Client: The target is the putative Se/S carrier protein-like domain-containing protein from Acidaminobacter: MADTYLIATFHTHAGALKFERKLKAVDESCKLMPVPRKISSSCGVCARFSFEDYQDLVFEDLDAVYRVNGQEFLRLWTNEVD

The starting antibody Fv, numbered sequentially along each chain, is: VH: QVQLQESGPGLVKPSETLSLTCTVSGGSVSSSHYYWGWIRQPPGKGLEWIGSIDYRGYASYNPSLKSRVTISVDTSKNQFSLKMNSMTAADTAVYYCARIEGDVISLNGPSIPNNKLYWGQGTLVTVSS VL: QSALTQPPSVSGAPGQRVAISCTGSSANFARGNYVHWYQQLPRTAPKLLIYGNDKRASGVPDRFSGSQSGTSASLVITGLQPEDEADYFCQSSTNNPQDLVFGTGTKVTVL

Here is the predicted structure of the unmutated complex.
């Protein structure tokens, strides 16, 4: 449990910045970083965070959310847009 | 080989609560790769997802049933359970437990297929006075 | 979340081809959501037939095939056999892969 974290991917870089602001609004933070290989995303930047109630923060530019455990990514949520 | 076995009463009175347990062998309910789910099928009708739970205890439910359903996991017994309140004749069905493949992408392995099910054998639950 | 739509029934003579459609919303077919197909013989649990849109489960004859495009998926049975008479269900997910969505089911009758 303690060795896992979340990442969020976005359709655009503006989405990553918006997600960062949404986290700040609930006293959370994230680290922006390159999207890991094998994760498909139109934006090359993802946000690493630990806020479990992220579904309260979903918005149009949020692409997907994954739980990361070592070298494995469990997809928890995906936007319905292609 | 994983095996799933439903257990619980085959007969429930109207307005009472259904309790079913699924015992997992040949695998672990603590696996981060799987969800553990309940599906039902009224006689002669289609399949309806009731809900599922992960190893952390986080559950998701069919919105049409959410108000009266609770799914739980007991890692010490390698079991997960269904509780459904306020049973009626319309709830008469075969109830299946299932293992649900998680949507896992591995940097060093194949990325395939998520959400496919391994089914238990099913147990008929009849709601009758 | 609405069930995936399937025709209630299809039929064919032995040796013929039948196809079963499965249609849903854009969420059900979003990137990374797969369609699976289950065969259910009378009084038995459903069994995995096709997974990942187009892959046959172990032991499934190659007369069964699956495909997916847009918000639709298809199961095709060629060379229809009497033992193929069963109910067939497609299955996908919502935006949350944990949340399953089943098709309405199709009865295949062999004439």
């Amino acid at each position: 449990m303690a060795d896992t974290y979340l990442i969020a991917t976005f359709h655009t870089h503006a989405g990553a910045l918006k997600f960062e602001r949404k986290l700040k609004a609930v006293d959370e933070s994230c680290k922006l970083m390159p999207v890991p290989r094998k994760i498909s995303s139109s934006c090359g930047v993802c946000a690493r965070f630990s806020f479990e109630d992220y579904q309260d923060l979903v918005f149009e530019d949020l692409d997907a959310v994954y739980r990361v455990n070592g070298q494995e990514f469990l997809r928890l949520w995906t936007n319905e847009v292609d | 080989q994983v095996q799933l076995q439903e257990s619980g009463p085959g007969l429930v009175k109207p307005s009472e609560t259904l309790s079913l347990t699924c015992t997992v062998s040949g695998g672990s309910v603590s696996s981060s790769h799987y969800y553990w789910g309940w599906i039902r099928q009224p006689p002669g009708k289609g399949l309806e997802w009731i809900g599922s739970i992960d190893y952390r205890g986080y559950a998701s439910y069919n919105p049409s049933l959410k108000s009266r359903v609770t799914i739980s996991v007991d890692t010490s017994k390698n079991q997960f359970s269904l509780k459904m309140n306020s049973m009626t004749a319309a709830d008469t069905a075969v109830y299946y437990c299932a293992r649900i493949e998680g949507d896992v992408i591995s940097l060093n392995g194949p990325s395939i297929p998520n959400n496919k099910l391994y089914w238990g054998q099913g147990t008929l639950v009849t709601v009758s006075s | 979340q609405s069930a995936l739509t399937q025709p209630p029934s299809v039929s064919g003579a032995p040796g013929q081809r039948v196809a079963i459609s499965c249609t849903g919303s854009s969420a059900n077919f979003a990137r990374g959501n797969y369609v699976h197909w289950y065969q259910q013989l009378p009084r038995t649990a459903p069994k995995l037939l096709i997974y990942g849109n187009d892959k046959r489960a172990s032991g499934v004859p190659d007369r069964f095939s699956g495909s997916q495009s847009g918000t639709s998926a298809s199961l095709v049975i060629t060379g229809l056999q009497p033992e193929d008479e069963a109910d067939y269900f497609c299955q996908s997910s919502t935006n949350n892969p944990q949340d399953l969505v089943f098709g309405t089911g199709t009865k295949v009758t062999v004439l």

Consultant: All structures and binding effects here are computed, not measured.

Client: Choose one label for HC Y35V+Y55F+G109Y: beneficial, detrimental, or neutral.

Consultant: Beneficial, as predicted, so this becomes the working design. HC Val35 gives up a marginal contact with target Leu74 to Leu76, HC 55 still has no steady partner, and HC Tyr109 keeps glycine's backbone hydrogen bond to target Lys38. These contacts don't explain the gain.

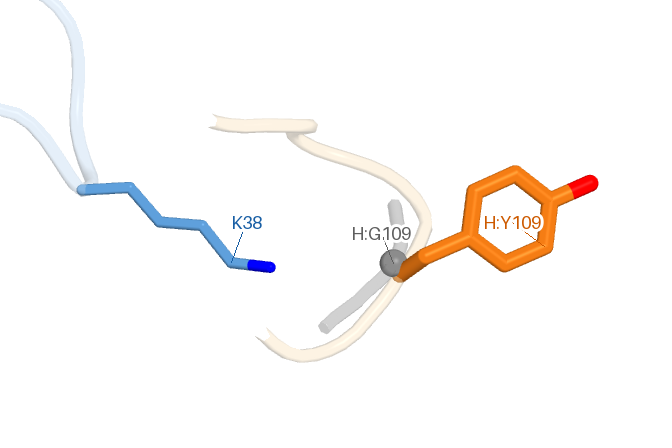
HC G109Y beside target Lys38, with old side chains gray, new ones orange and target residues blue. Dashes in these pictures mark polar contacts in a single prediction; the text goes by what most predictions agree on, which may be fewer bonds.

Client: Is HC D103E+L107F harmful or helpful to the complex?

Consultant: Very harmful, in the prediction. HC Asp103 forms a salt bridge with target Arg75, and HC Leu107 nestles against target Arg37, Lys38, Gln71 and Phe73. Larger side chains may fit poorly, but this candidate has no reliable structure.

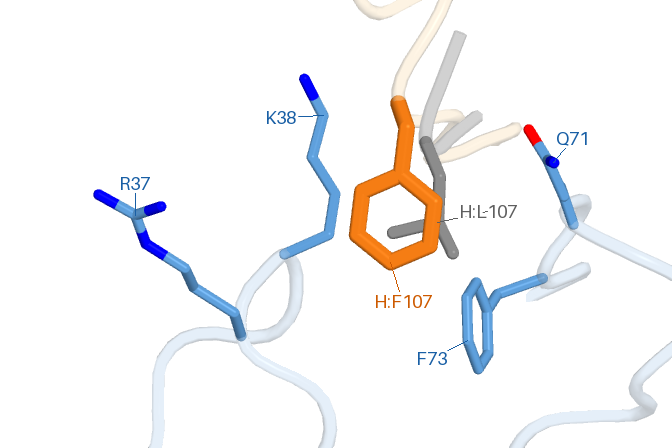
HC L107F among target Arg37, Lys38, Gln71 and Phe73.

Client: Does HC Y58F + LC G32S+N96G leave binding intact?

Consultant: No, it impairs predicted binding. HC Tyr58 rests on target Met1, while the LC Gly32 backbone and LC Asn96 hydrogen-bond to target Arg75 and Gln55, respectively. What replaces those contacts is uncertain.

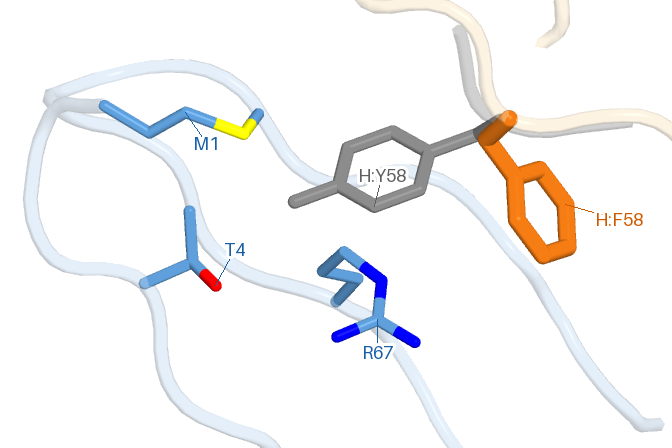
HC Y58F overlaid on the earlier pose, near target Met1, Thr4 and Arg67.

Client: LC S26G+T94E: keep or toss, binding-wise?

Consultant: Toss; modelled binding worsens sharply. LC Ser26 hydrogen-bonds to target Glu80, and LC Thr94 grazes target Thr78. Removing a hydroxyl and adding negative charge near an acidic loop may hurt, though the new arrangement is unresolved.

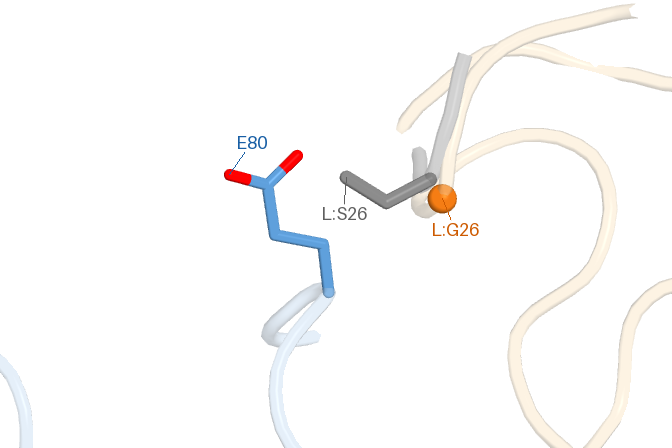
LC S26G overlaid on the earlier pose, near target Glu80.

Client: Does HC R56L+L107W+Y109D improve recognition of the target?

Consultant: No, predicted recognition worsens greatly, with no dependable placement. HC Arg56 has only marginal contacts and HC Tyr109 bonds through its backbone, so an oversized ring replacing HC Leu107 is one plausible, unisolated cause.

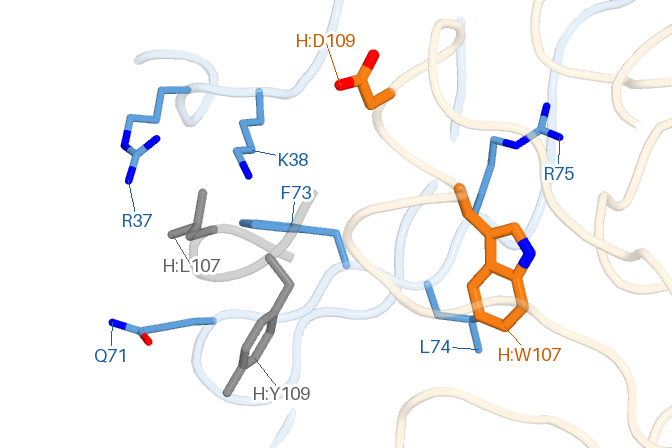
HC L107W+Y109D overlaid on the earlier pose, near target Arg37, Lys38, Gln71 and Phe73.

Client: Which label fits HC H33Y+D103T: beneficial, detrimental, or neutral?

Consultant: Strongly detrimental, as modelled. HC His33 has no steady contact to lose, while threonine cannot reproduce HC Asp103's salt bridge to target Arg75. Without a trustworthy structure, the cause stays open.

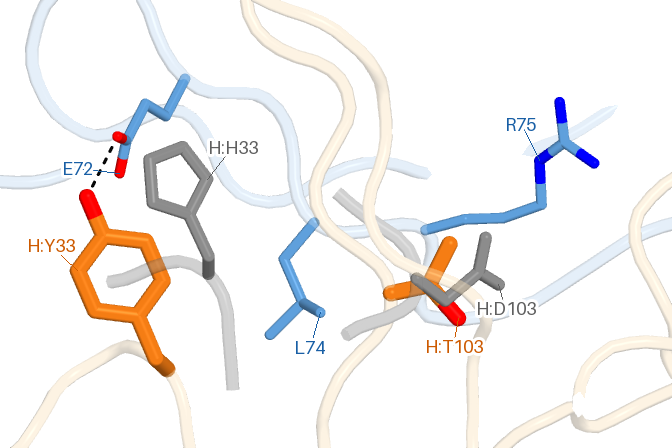
HC H33Y+D103T near target Glu72, Leu74 and Arg75.

Client: Is HC S106R + LC A30K harmful or helpful?

Consultant: Harmful, by prediction. HC Arg106 keeps serine's backbone bond and adds a salt bridge to target Glu72; LC 30, previously marginal, bridges to target Asp82. However, LC bonds to target Gln55, Asp63 and Glu80 disappear, perhaps outweighing those gains.

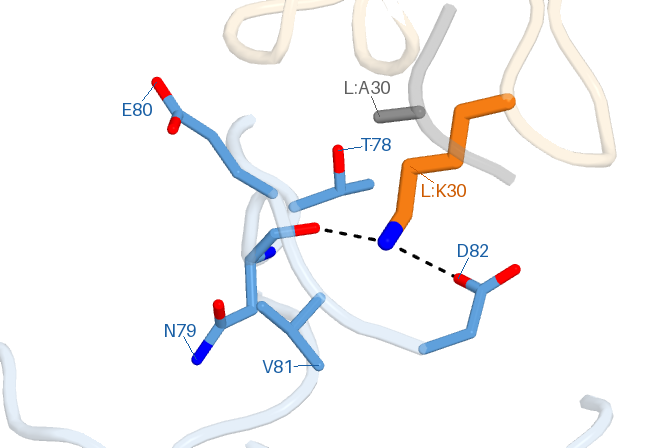
LC A30K beside target Thr78 through Asp82.

Client: Does HC D103E+N108G + LC N95K leave binding intact?

Consultant: No, computed binding is badly impaired. The original residues bond to target Arg75, Gln71 and Thr78, respectively, so three attachment points change together. The candidate cannot be placed reliably.

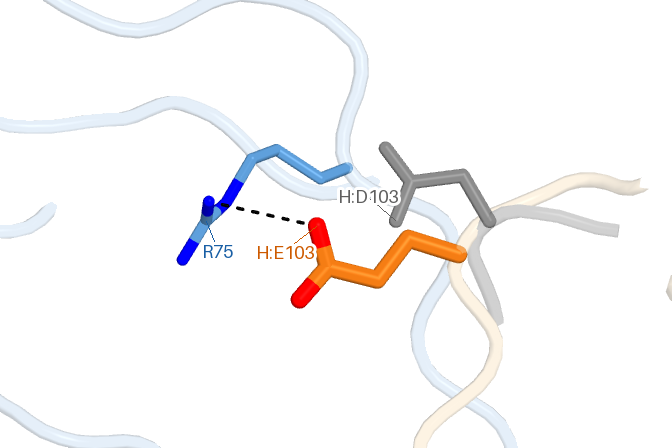
HC D103E beside target Arg75.

Client: HC H33Y + LC A30K: keep or toss?

Consultant: Keep; predicted binding improves, making this the working design. HC Tyr33 packs against and hydrogen-bonds to target Glu72, where histidine has no steady hold, probably thanks to its longer reach. LC Lys30 turns a glancing contact into a hydrogen bond with target Thr78. Neither earns sole credit.

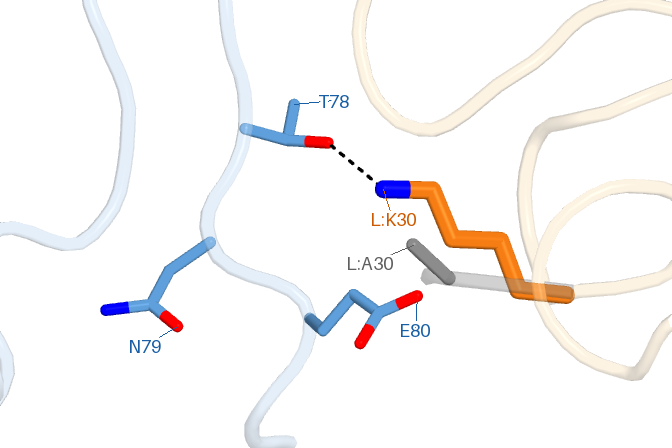
LC A30K beside target Thr78, Asn79 and Glu80.

Client: Does HC D103T + LC P97A+Q98R improve recognition?

Consultant: No, modelled recognition is far worse. LC Pro97 lies against target Arg75, Leu76 and Trp77, with LC Gln98 nearby. Removing an acid while adding arginine near target Arg75 could cause repulsion, but the geometry is uncertain.

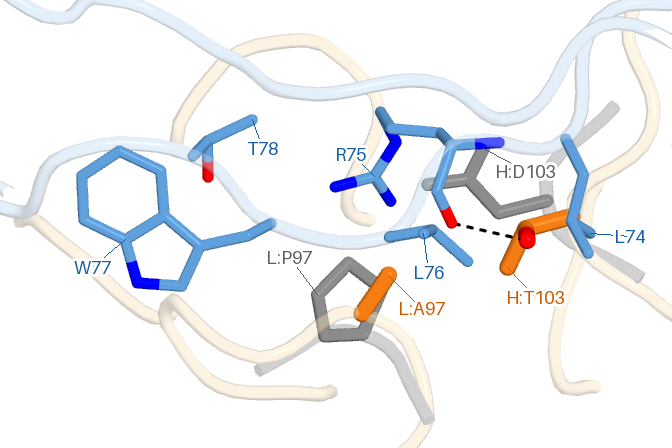
HC D103T + LC P97A along target Leu74 through Thr78.

Client: Is HC G102M+N114G + LC P97A beneficial, detrimental, or neutral?

Consultant: Beneficial in the prediction, and all three carry forward. Where glycine only brushes target Leu74, HC Met102 covers target Leu74 and Leu76, a plausible hydrophobic gain. LC Ala97 has the backbone NH that proline lacks and gains a backbone hydrogen bond with target Leu76. HC 114 has no steady contact either way.

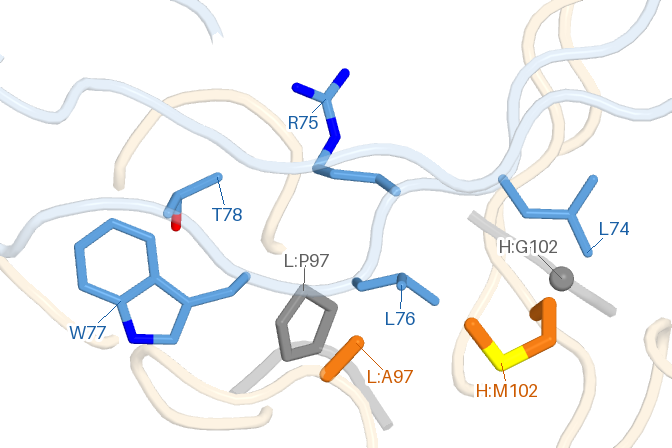
HC G102M + LC P97A along target Leu74 through Thr78.

Client: Is HC Y33H+F55Y+Y109S harmful or helpful?

Consultant: Harmful, as computed. HC His33 holds target Glu72 but loses target Leu74, and HC Tyr55 loses phenylalanine's contact with target Arg67. HC Ser109 keeps the backbone bond, so reduced packing seems the likelier cause.

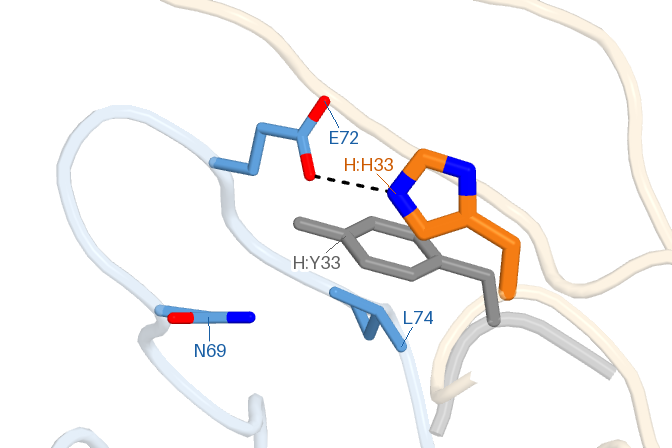
HC Y33H near target Asn69, Glu72 and Leu74.

Client: Does HC Y33K+I105M+S106K leave binding intact?

Consultant: No, predicted binding drops steeply. HC Lys33 gains a salt bridge to target Glu72 but sacrifices tyrosine's packing. HC Met105 and Lys106 add contacts, yet HC Leu107 loses its backbone pairing with target Gln71. The additions apparently cannot compensate.

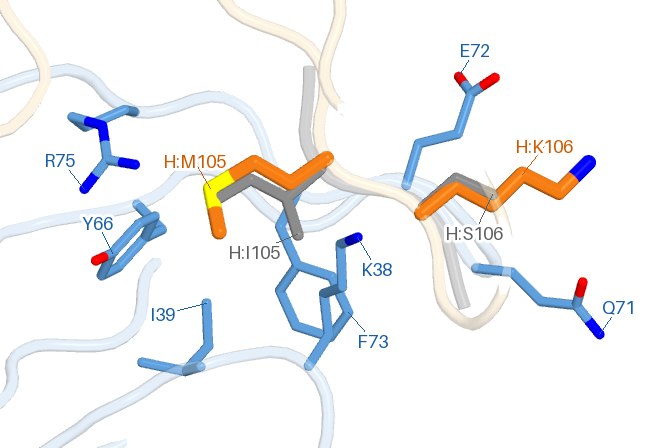
HC I105M+S106K near target Lys38, Ile39, Tyr66, Gln71 and Phe73.

Client: HC Y58W+D103T+Y109G: keep or toss?

Consultant: Keep; modelled binding improves, giving a new working design. HC Trp58 packs against target Gln55, which tyrosine only skims. HC Thr103 loses the salt bridge but retains packing and backbone pairing with target Arg75, which gains hydrogen bonds from LC Gly32 and Asn33. HC Gly109 still bonds to target Lys38. The salt bridge is therefore dispensable here, although threonine also appears in two much poorer candidates.

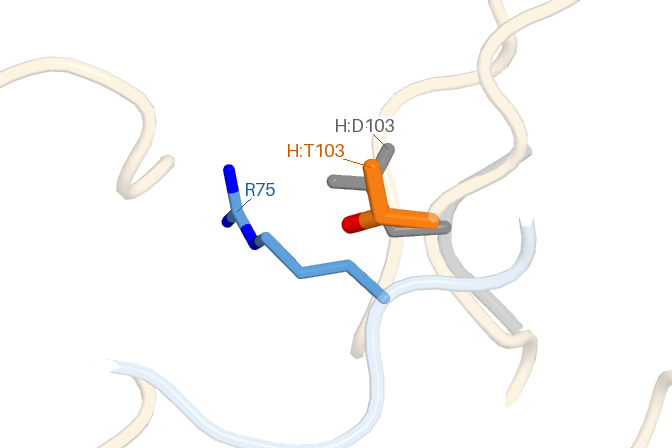
HC D103T beside target Arg75.

Client: Does HC V104N+I105R+S106V improve recognition?

Consultant: No, expected recognition falls greatly, and no convincing structure emerges. HC Val104 rests on target Glu72, HC Ile105 on target Lys38 and Ile39, and HC Ser106 bonds to that lysine. Arginine may be ill-suited to a partly hydrophobic spot beside a positive charge.

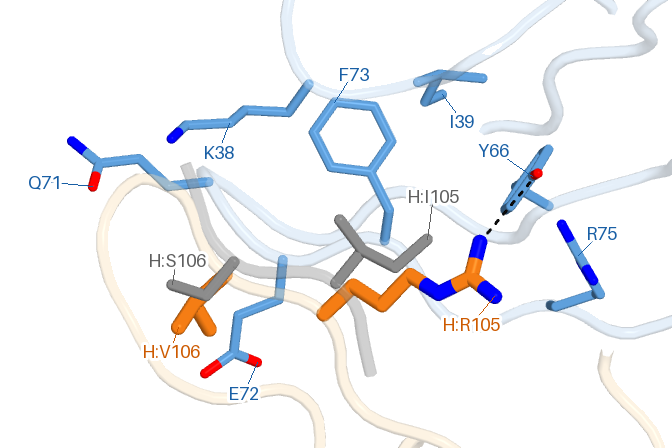
HC I105R+S106V near target Lys38, Ile39, Glu72 and Phe73.

Client: Label HC L107E + LC K30T: beneficial, detrimental, or neutral?

Consultant: Detrimental, by prediction. HC Glu107 keeps leucine's contacts with target Gln71 and Phe73 but loses target Arg37, despite their opposite charges. LC Thr30 forfeits lysine's hydrogen bond to target Asn79 and salt bridge with target Asp82.

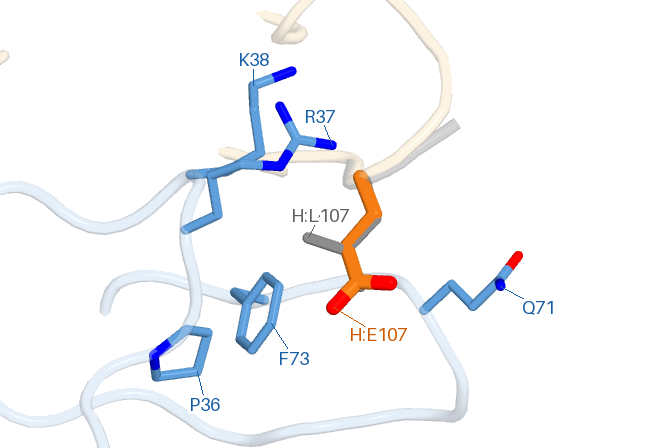
HC L107E near target Arg37, Lys38, Gln71 and Phe73.

Client: Is HC Y33A+I105G + LC A27Y harmful or helpful?

Consultant: Severely harmful, as modelled. The HC substitutions strip two side chains that pack against the target, while tyrosine may crowd target Glu80, where LC Ala27 fits. The structure is too uncertain to confirm either explanation.

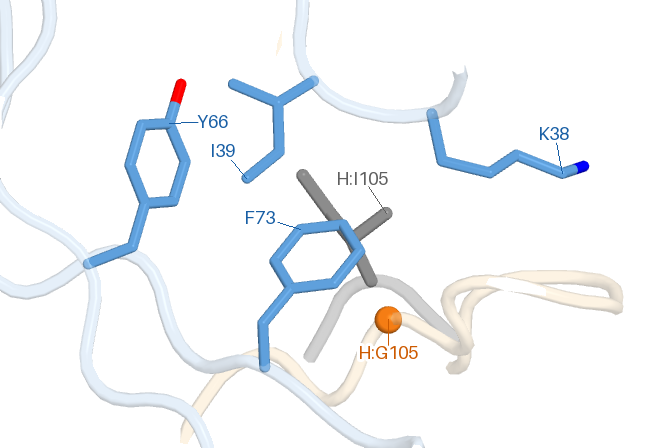
HC I105G near target Lys38, Ile39, Tyr66 and Phe73.

Client: Which design is best overall?

Consultant: The working design carrying HC H33Y+Y35V+Y55F+Y58W+G102M+D103T+N114G + LC A30K+P97A. It is predicted to bind far better than the start, with a confidently modelled interface: VH: QVQLQESGPGLVKPSETLSLTCTVSGGSVSSSYYVWGWIRQPPGKGLEWIGSIDFRGWASYNPSLKSRVTISVDTSKNQFSLKMNSMTAADTAVYYCARIEMTVISLNGPSIPGNKLYWGQGTLVTVSS VL: QSALTQPPSVSGAPGQRVAISCTGSSANFKRGNYVHWYQQLPRTAPKLLIYGNDKRASGVPDRFSGSQSGTSASLVITGLQPEDEADYFCQSSTNNAQDLVFGTGTKVTVL

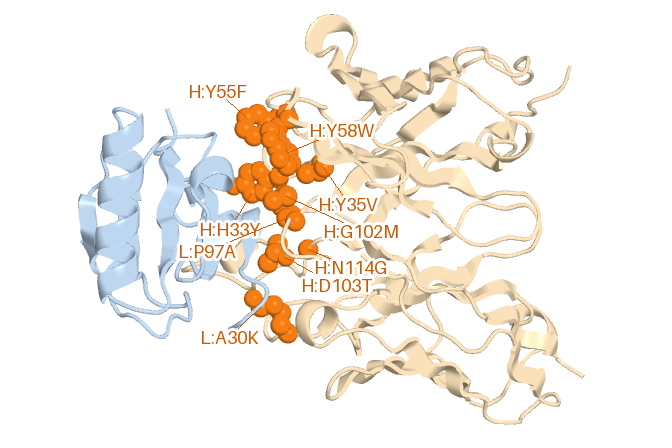
The final complex, with the target pale blue, the binder pale orange and side chains differing from the start as orange spheres.

Client: What does this target want from a binder?

Consultant: The predictions favor backbone pairing along target Gln71 to Thr78, supplied by HC 103, 105 and 107 and LC 95 and 97. Around that, they favor aliphatic side chains at HC 104, 105 and 107, methionine at HC 102 over the target's leucines, and alanine at LC 97. Aromatic HC Tyr33, Phe55 and Trp58 suit target Glu72, Arg67 and Gln55, respectively, while LC Lys30 suits the acidic tail. HC 103 can be aspartate or, in a suitable background, threonine.

They disfavor candidates with rings or glutamate at HC 107, glutamate at HC 103, or lysine, arginine or tiny residues of the kinds tried at HC 33 and 105. Extra salt bridges alone don't ensure better predicted binding. Because the substitutions come in groups, each preference is an inference that depends on context.